Scientist: The target is a CBS domain-containing protein from Streptomycetaceae: MNAHVESPPKVGEVMHGPVVSVAADDSLWTAMDVMLGRGLRHLAVVRGETVQGVLADRELAAVWAMNPLGLKNVRAADALAPNQTFIGPEVDVVAAALRMRAAGADAFVVVDEARRPLGIVTDHDLLGVLAGLLGGEGEGVGAPAPRYHGAGHPTLLPD

The starting minibinder is: MKKTDEELIEELEEDIEFLKDAYPKAVRMAEIYLKRAIRDGGNEANIRILERFIRAAELIKEQIEELRRRVAELRARL

A model of the two together, with the target as the first chain:
Amino acid sequence: MNAHVESPPKVGEVMHGPVVSVAADDSLWTAMDVMLGRGLRHLAVVRGETVQGVLADRELAAVWAMNPLGLKNVRAADALAPNQTFIGPEVDVVAAALRMRAAGADAFVVVDEARRPLGIVTDHDLLGVLAGLLGGEGEGVGAPAPRYHGAGHPTLLPD
Amino acid sequence: MKKTDEELIEELEEDIEFLKDAYPKAVRMAEIYLKRAIRDGGNEANIRILERFIRAAELIKEQIEELRRRVAELRARL
């Protein structure tokens, strides 16, 4: 296969769900309980049904590491990154990665035209997709993909 | 008007009770992120999150003891 000329996949094709959310006025304490109970690193922050942004575990950790009472007193909306952390499903993964880097975020909520949540996409998701596109564009057909060694001693296996 | 010592004691005791509930959850979060860091081969971002939850647990313990000392001092003045 020659160099691939097709557009990269769109975030709507690679996003995952379901989207778990907290209300904008919920405390970070409430958000932490949801993350703990659901085993999640990211929550959508909503006002009504309208996504305000994504709240990540690293924001919770940062607030709490500075102030033992911090999660009680900070609202989910007030802990959001200053830049927009939601995106339309039609944006391709390359553009999404650039926006995510510019925003300093590690995830975006994918939203519809009414800004209702459709899914979440993470930097880890985007790296996996982009790595697949670049790795798959070599001498692909006929050449085996590099094997990942997980038997006996798993080393670096994200998931 | 300044808060009375009794009002301040009540506020400090409320904060102590919150921190007592918070400590095991900070430890639980640290445990979760330790597991994630091990599973991901020591991913730097997960290690930083782990360190922050460990720091939070340490600060909670320190704050509980500090607030208890302040309550004892205020009660001694009554």
């Amino acid at each position: 296969m020659n160099a691939h000329v097709e557009s990269p996949p769109k975030v709507g094709e690679v996003m995952h769900g379901p989207v778990v959310s907290v209300a904008a006025d919920d405390s970070l304490w409430t958000a932490m309980d949801v993350m703990l109970g659901r085993g999640l690193r990211h929550l959508a922050v909503v006002r009504g049904e309208t996504v305000q942004g994504v709240l990540a575990d690293r924001e919770l950790a940062a607030v709490w590491a500075m102030n033992p009472l911090g999660l009680k007193n900070v609202r989910a909306a007030d802990a959001l990154a200053p830049n927009q952390t939601f995106i339309g499903p039609e944006v391709d993964v390359v553009a999404a990665a650039l926006r995510m880097r510019a925003a300093g975020a590690d995830a975006f909520v994918v939203v519809d035209e009414a800004r209702r949540p459709l899914g979440i996409v993470t930097d880890h998701d985007l790296l996996g997709v982009l790595a697949g596109l670049l790795g798959g564009e070599g001498e692909g057909v006929g050449a085996p993909a590099p094997r990942y060694h997980g038997a006996g001693h798993p080393t670096l296996l994200p998931d | 008007m300044k808060k009375t010592d009794e009002e301040l004691i009540e506020e400090l005791e409320e904060d102590i009770e919150f921190l007592k509930d918070a400590y095991p959850k900070a430890v639980r979060m640290a445990e979760i992120y330790l597991k994630r860091a091990i599973r991901d081969g020591g991913n730097e971002a997960n290690i930083r999150i782990l360190e922050r939850f460990i720091r939070a647990a340490e600060l909670i313990k320190e704050q509980i003891e500090e607030l208890r000392r302040r309550v004892a001092e205020l009660r001694a003045r009554l």

Colleague: All structures, and all verdicts on whether a mutation helps or harms binding, are computed rather than measured.

Scientist: What do A22E, Y33R, I49E and A56L do to the binder?

Colleague: Predicted binding is far weaker, and the mutant cannot be placed reliably. The binder's Ala22, in helix 1, and Ala56, in helix 2, originally meet target Trp29 and Trp64 respectively, where larger side chains may not fit.

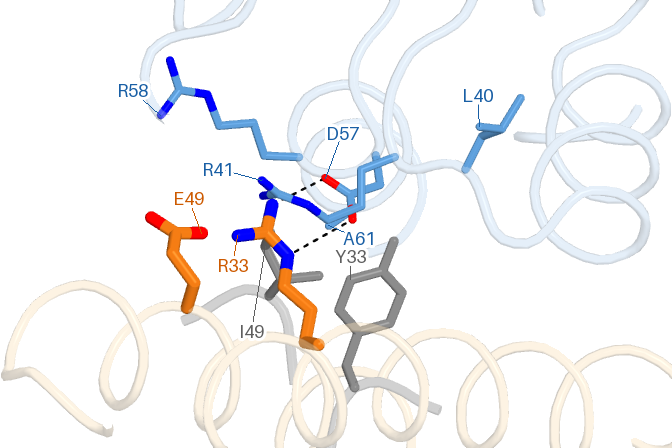
Y33R and I49E are shown near target Asp57 and Arg58, with old side chains gray, new ones orange and target residues blue. These views use one predicted model apiece and draw its polar contacts as dashes; some don't hold up in repeat predictions, and the text doesn't count them.

Scientist: What about L19I, R36K, L59K and Q63P?

Colleague: This ranks far below the start, with no dependable docking. Binder Leu19, Leu59 and Gln63 originally surround target Pro68. Lysine may suit that nonpolar patch poorly, and proline could distort helix 2.

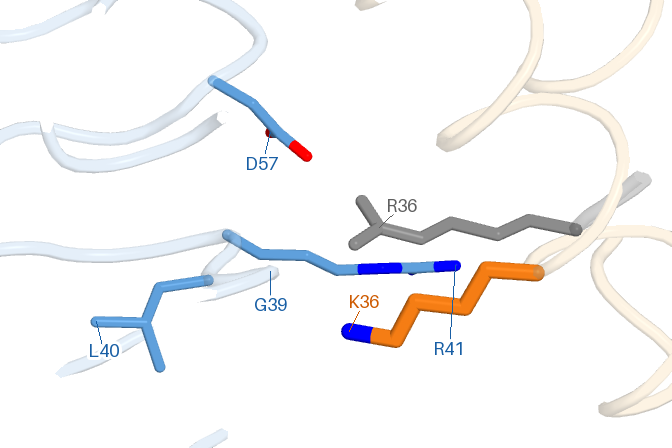
R36K is overlaid on the earlier pose beside target Arg41 and Asp57.

Scientist: And F18W, R39Q, D40E and A56E?

Colleague: The set is computed to be very unfavorable, leaving the new contacts uncertain. Binder positions 39 and 40 had little contact to lose. Likelier causes are enlarging Phe18, which lies against target Trp29, Leu69 and Lys72, or putting a charge beside target Trp64.

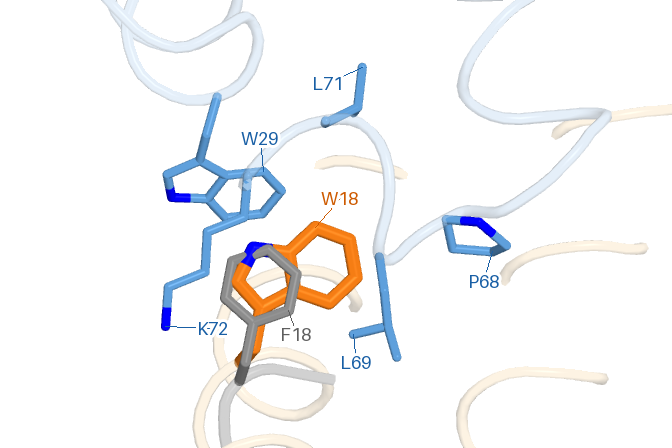
F18W is shown with target Trp29, Leu69 and Lys72.

Scientist: How do F18R, L19V, R39K and R52I fare?

Colleague: The modelled interaction gets much weaker, with no clear binding position. Binder Phe18 and Leu19 both covered target Leu69, so a charge and a shorter side chain may spoil that hydrophobic contact.

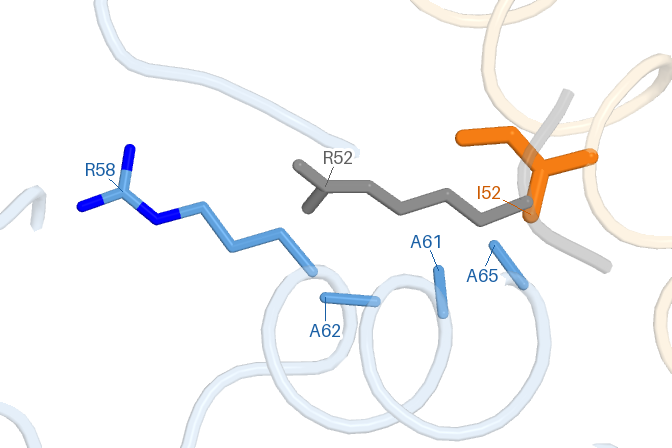
R52I appears beside target Ala61, Ala62 and Ala65.

Scientist: What happens with F18M, I49L, F53Y and I60H?

Colleague: The mutant ranks lower. Binder Met18 lacks phenylalanine's contact with target Leu69. In helix 2, Tyr53 gains a hydrogen bond to target Asp57's backbone, and His60 trades packing against target Trp64 for a hydrogen bond. The polar gains apparently do not repay the lost packing.

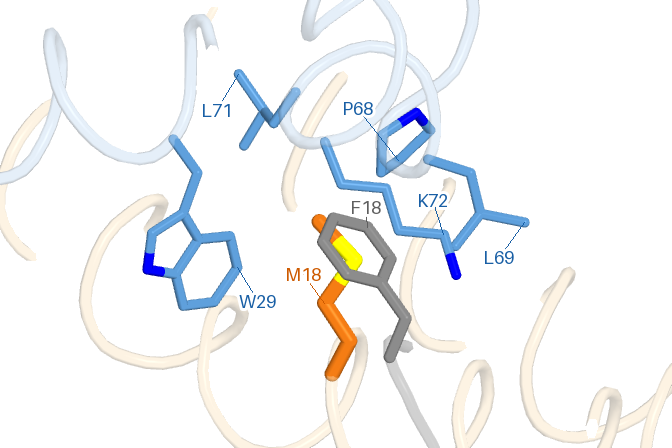
F18M is drawn with target Trp29, Leu69 and Lys72.

Scientist: And D15E, F53R and L59Q?

Colleague: Predicted binding is much weaker, and no trustworthy arrangement emerges. Binder Phe53 covered target Ala61 and Trp64, while binder Leu59 met target Ala65 and Pro68. Polar replacements probably match that surface badly.

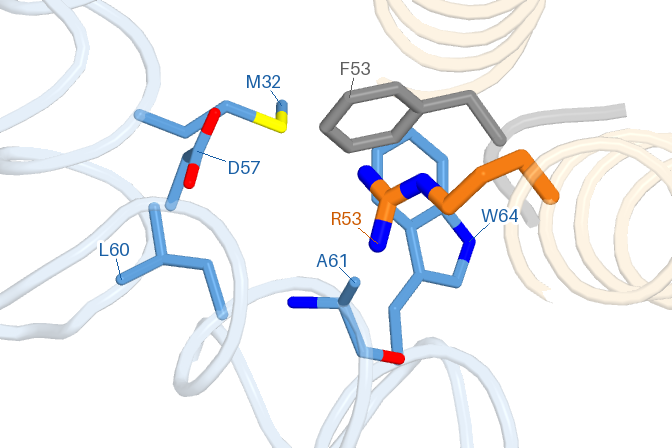
F53R is shown near target Asp57, Ala61 and Trp64.

Scientist: Suppose F53R comes with D21M, Y33R and R52V?

Colleague: The modelled interface deteriorates sharply. Binder Arg33 forms a salt bridge with target Asp57, but the binder shifts: its position 53 leaves target Trp64, and its Val52 finds no lasting partner. One attractive charge pair does not guarantee a better design.

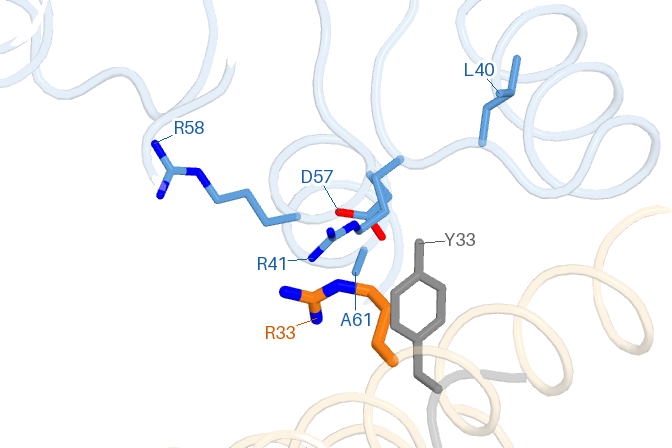
Y33R appears with target Asp57, Arg58 and Ala61.

Scientist: What of F18L, A26K, A56V and I60L?

Colleague: They rank far lower, without a credible docked structure. Binder Ala26, Ala56 and Ile60 all bordered target Trp64, so reshaping them together may leave its ring too little room.

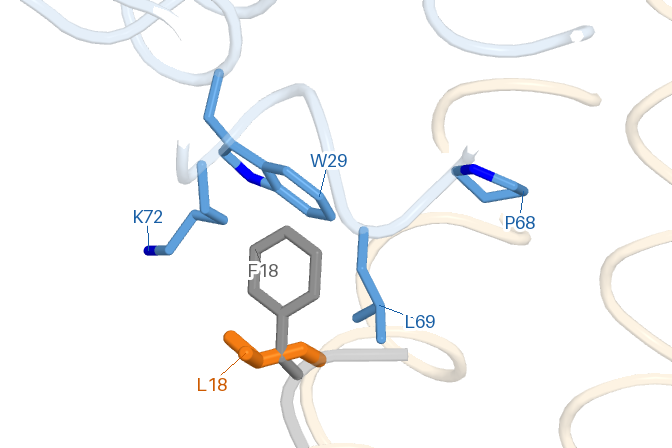
F18L is drawn beside target Trp29, Leu69 and Lys72.

Scientist: How about D15S, N46M and A56S?

Colleague: The modelled interaction gets far weaker. Binder Ser15 loses aspartate's salt bridge to target Lys72. Although binder Ser56 hydrogen-bonds to target Trp64, the binder moves, shedding some contacts with target Ala62, Ala65 and Pro68. Either serine could contribute.

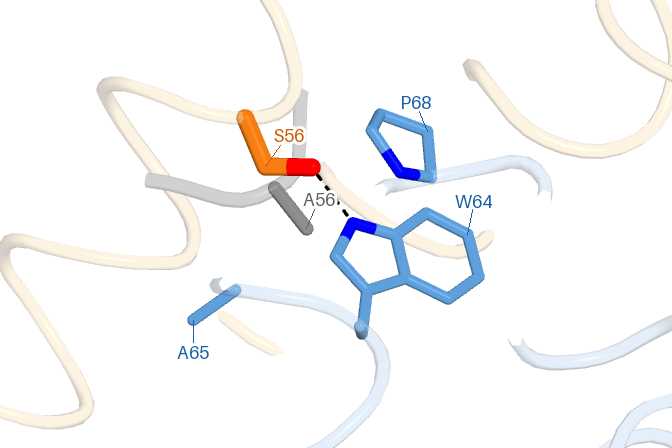
A56S is shown with target Trp64, Ala65 and Pro68.

Scientist: And D21A, N46F and I49T?

Colleague: Predicted binding is stronger, and all three carry forward into the best design so far. Their contacts do not explain why. Binder Thr49 meets target Arg58 as isoleucine did, binder Ala21 only grazes target Trp29, and the new phenylalanine has no consistent partner.

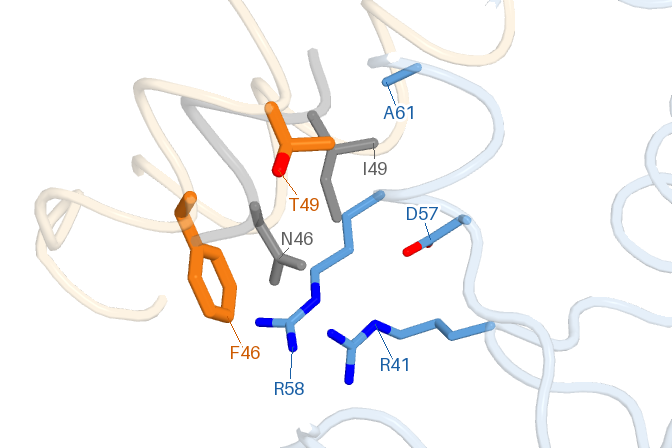
I49T and N46F appear near target Arg41, Asp57 and Arg58.

Scientist: On that background, what do R36D, R39Q and F53V do?

Colleague: They are computed to be highly unfavorable, and the binder's placement becomes uncertain. In the best design so far, Arg36 pairs with target Asp57, which aspartate could repel. Valine probably also covers less of target Trp64 than phenylalanine does.

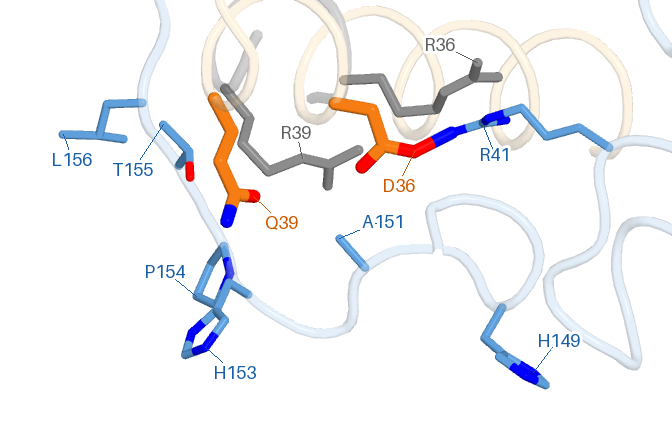
R36D and R39Q are drawn with target Arg41, His153 and Leu156.

Scientist: What about A22S, K25R, M29F and L59Y?

Colleague: The mutant ranks much lower, and its contacts cannot be assigned reliably. Binder Lys25 and Met29 lay against target Leu36, with the lysine also pairing with target Asp33. Bulkier replacements may crowd this face of helix 1.

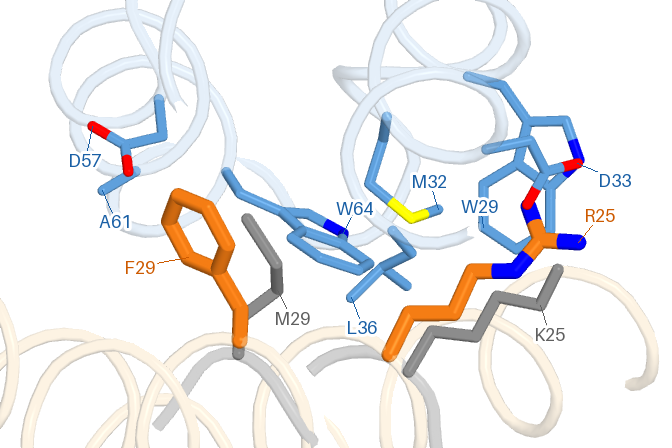
K25R and M29F are overlaid on the earlier pose near target Met32, Asp33 and Leu36.

Scientist: And L19M, Y33F and D40K?

Colleague: Predicted binding is far weaker, although binder Met19 keeps leucine's partners. Target Asp57 loses both its hydrogen bond from binder Tyr33 and its salt bridge with binder Arg36. The missing tyrosine hydroxyl is a plausible cause, though it is not tested alone.

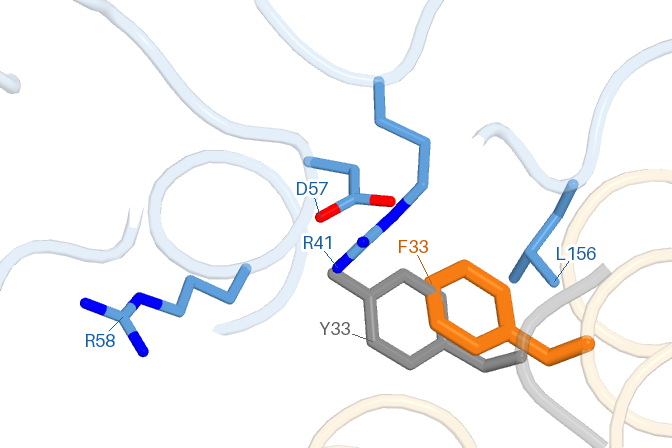
Y33F is shown beside target Arg41, Asp57 and Arg58.

Scientist: How do A22G, M29L, R52D and Q63K fare?

Colleague: The modelled interface improves, making this the best design so far. Binder Leu29 reaches target Met32 as well as Leu36, while binder Ala21 and Phe46 settle against target Trp29 and Arg41 respectively. Binder Asp52 gives up target Ala62, and binder Arg36 loses its salt bridge. Closer packing, perhaps allowed by glycine, may outweigh those losses, but no single mutation can be credited.

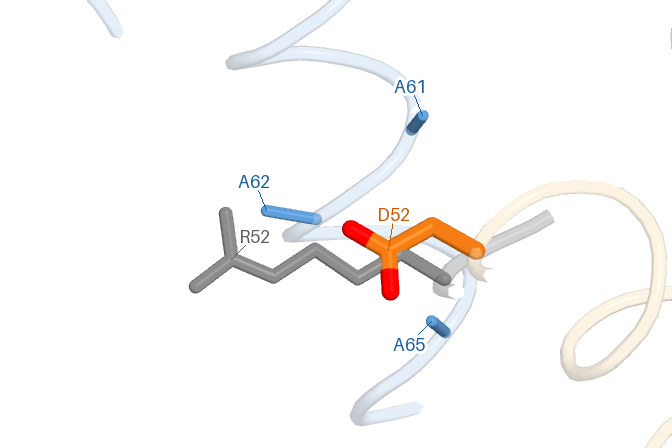
R52D appears with target Ala61, Ala62 and Ala65.

Scientist: Keeping those, what happens with K25I, D52Q and F53Y?

Colleague: The modelled interaction gets weaker. Binder Ile25 reaches target Trp64 but cannot keep lysine's salt bridge to target Asp33, and binder positions 25 and 29 both leave target Leu36. These losses may matter more than the return of binder Arg36's salt bridge.

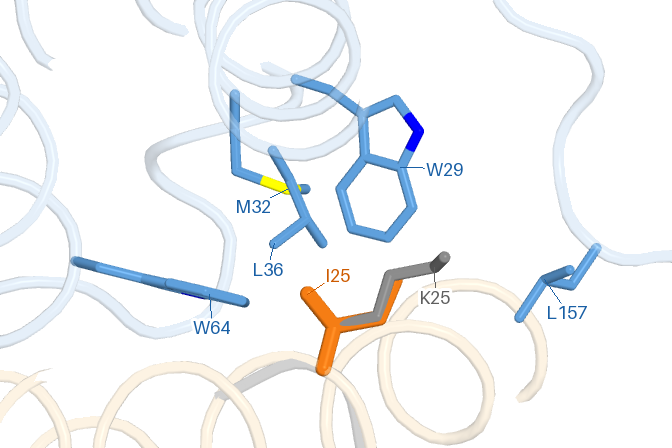
K25I is shown near target Trp29, Met32 and Trp64, with the old binder overlaid on the new pose.

Scientist: And I32L, A56R and I60L?

Colleague: That ranks far lower, with no convincing placement. Binder Ala56 and Ile60 sat against target Trp64, and a long, charged arginine probably cannot fit where alanine did.

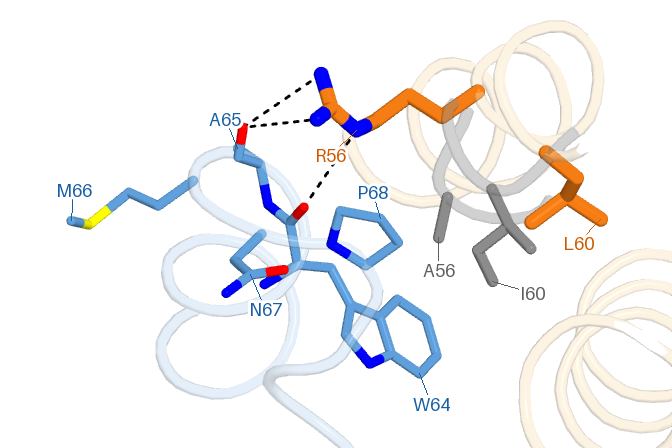
A56R and I60L are drawn beside target Trp64, Ala65 and Pro68.

Scientist: Which design is best overall?

Colleague: The one combining D21A, A22G, M29L, N46F, I49T, R52D and Q63K ranks highest, and its interface is predicted with confidence: MKKTDEELIEELEEDIEFLKAGYPKAVRLAEIYLKRAIRDGGNEAFIRTLEDFIRAAELIKEKIEELRRRVAELRARL

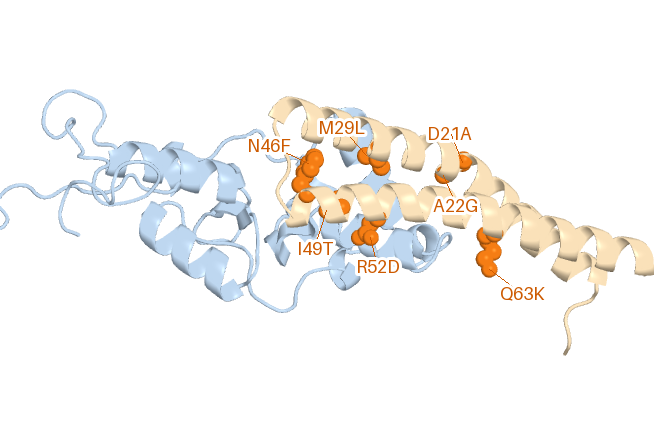
The final complex has the target pale blue, the binder pale orange and side chains that differ from the start as orange spheres.

Scientist: So what does this target want from a binder?

Colleague: The predictions favor a close-fitting, largely hydrophobic face across two helices. In helix 1, Phe18, Leu19 and Leu29 cover the target's Trp29, Leu69, Met32 and Leu36. In helix 2, Phe53, Leu59 and Ile60 cover the target's stretch from Ala61 to Pro68. Small residues at binder positions 22, 26 and 56 appear to leave room for the target's tryptophans. Around this core, binder Asp15 and Lys25 offer opposite charges to target Lys72 and Asp33, and binder Tyr33 offers a hydroxyl to target Asp57.

Because the mutations come in groups, each preference is an inference. Still, the predictions favor keeping those polar partners and both core phenylalanines, avoiding bulk or charge at the small positions, and not sacrificing nonpolar packing for an extra hydrogen bond or salt bridge.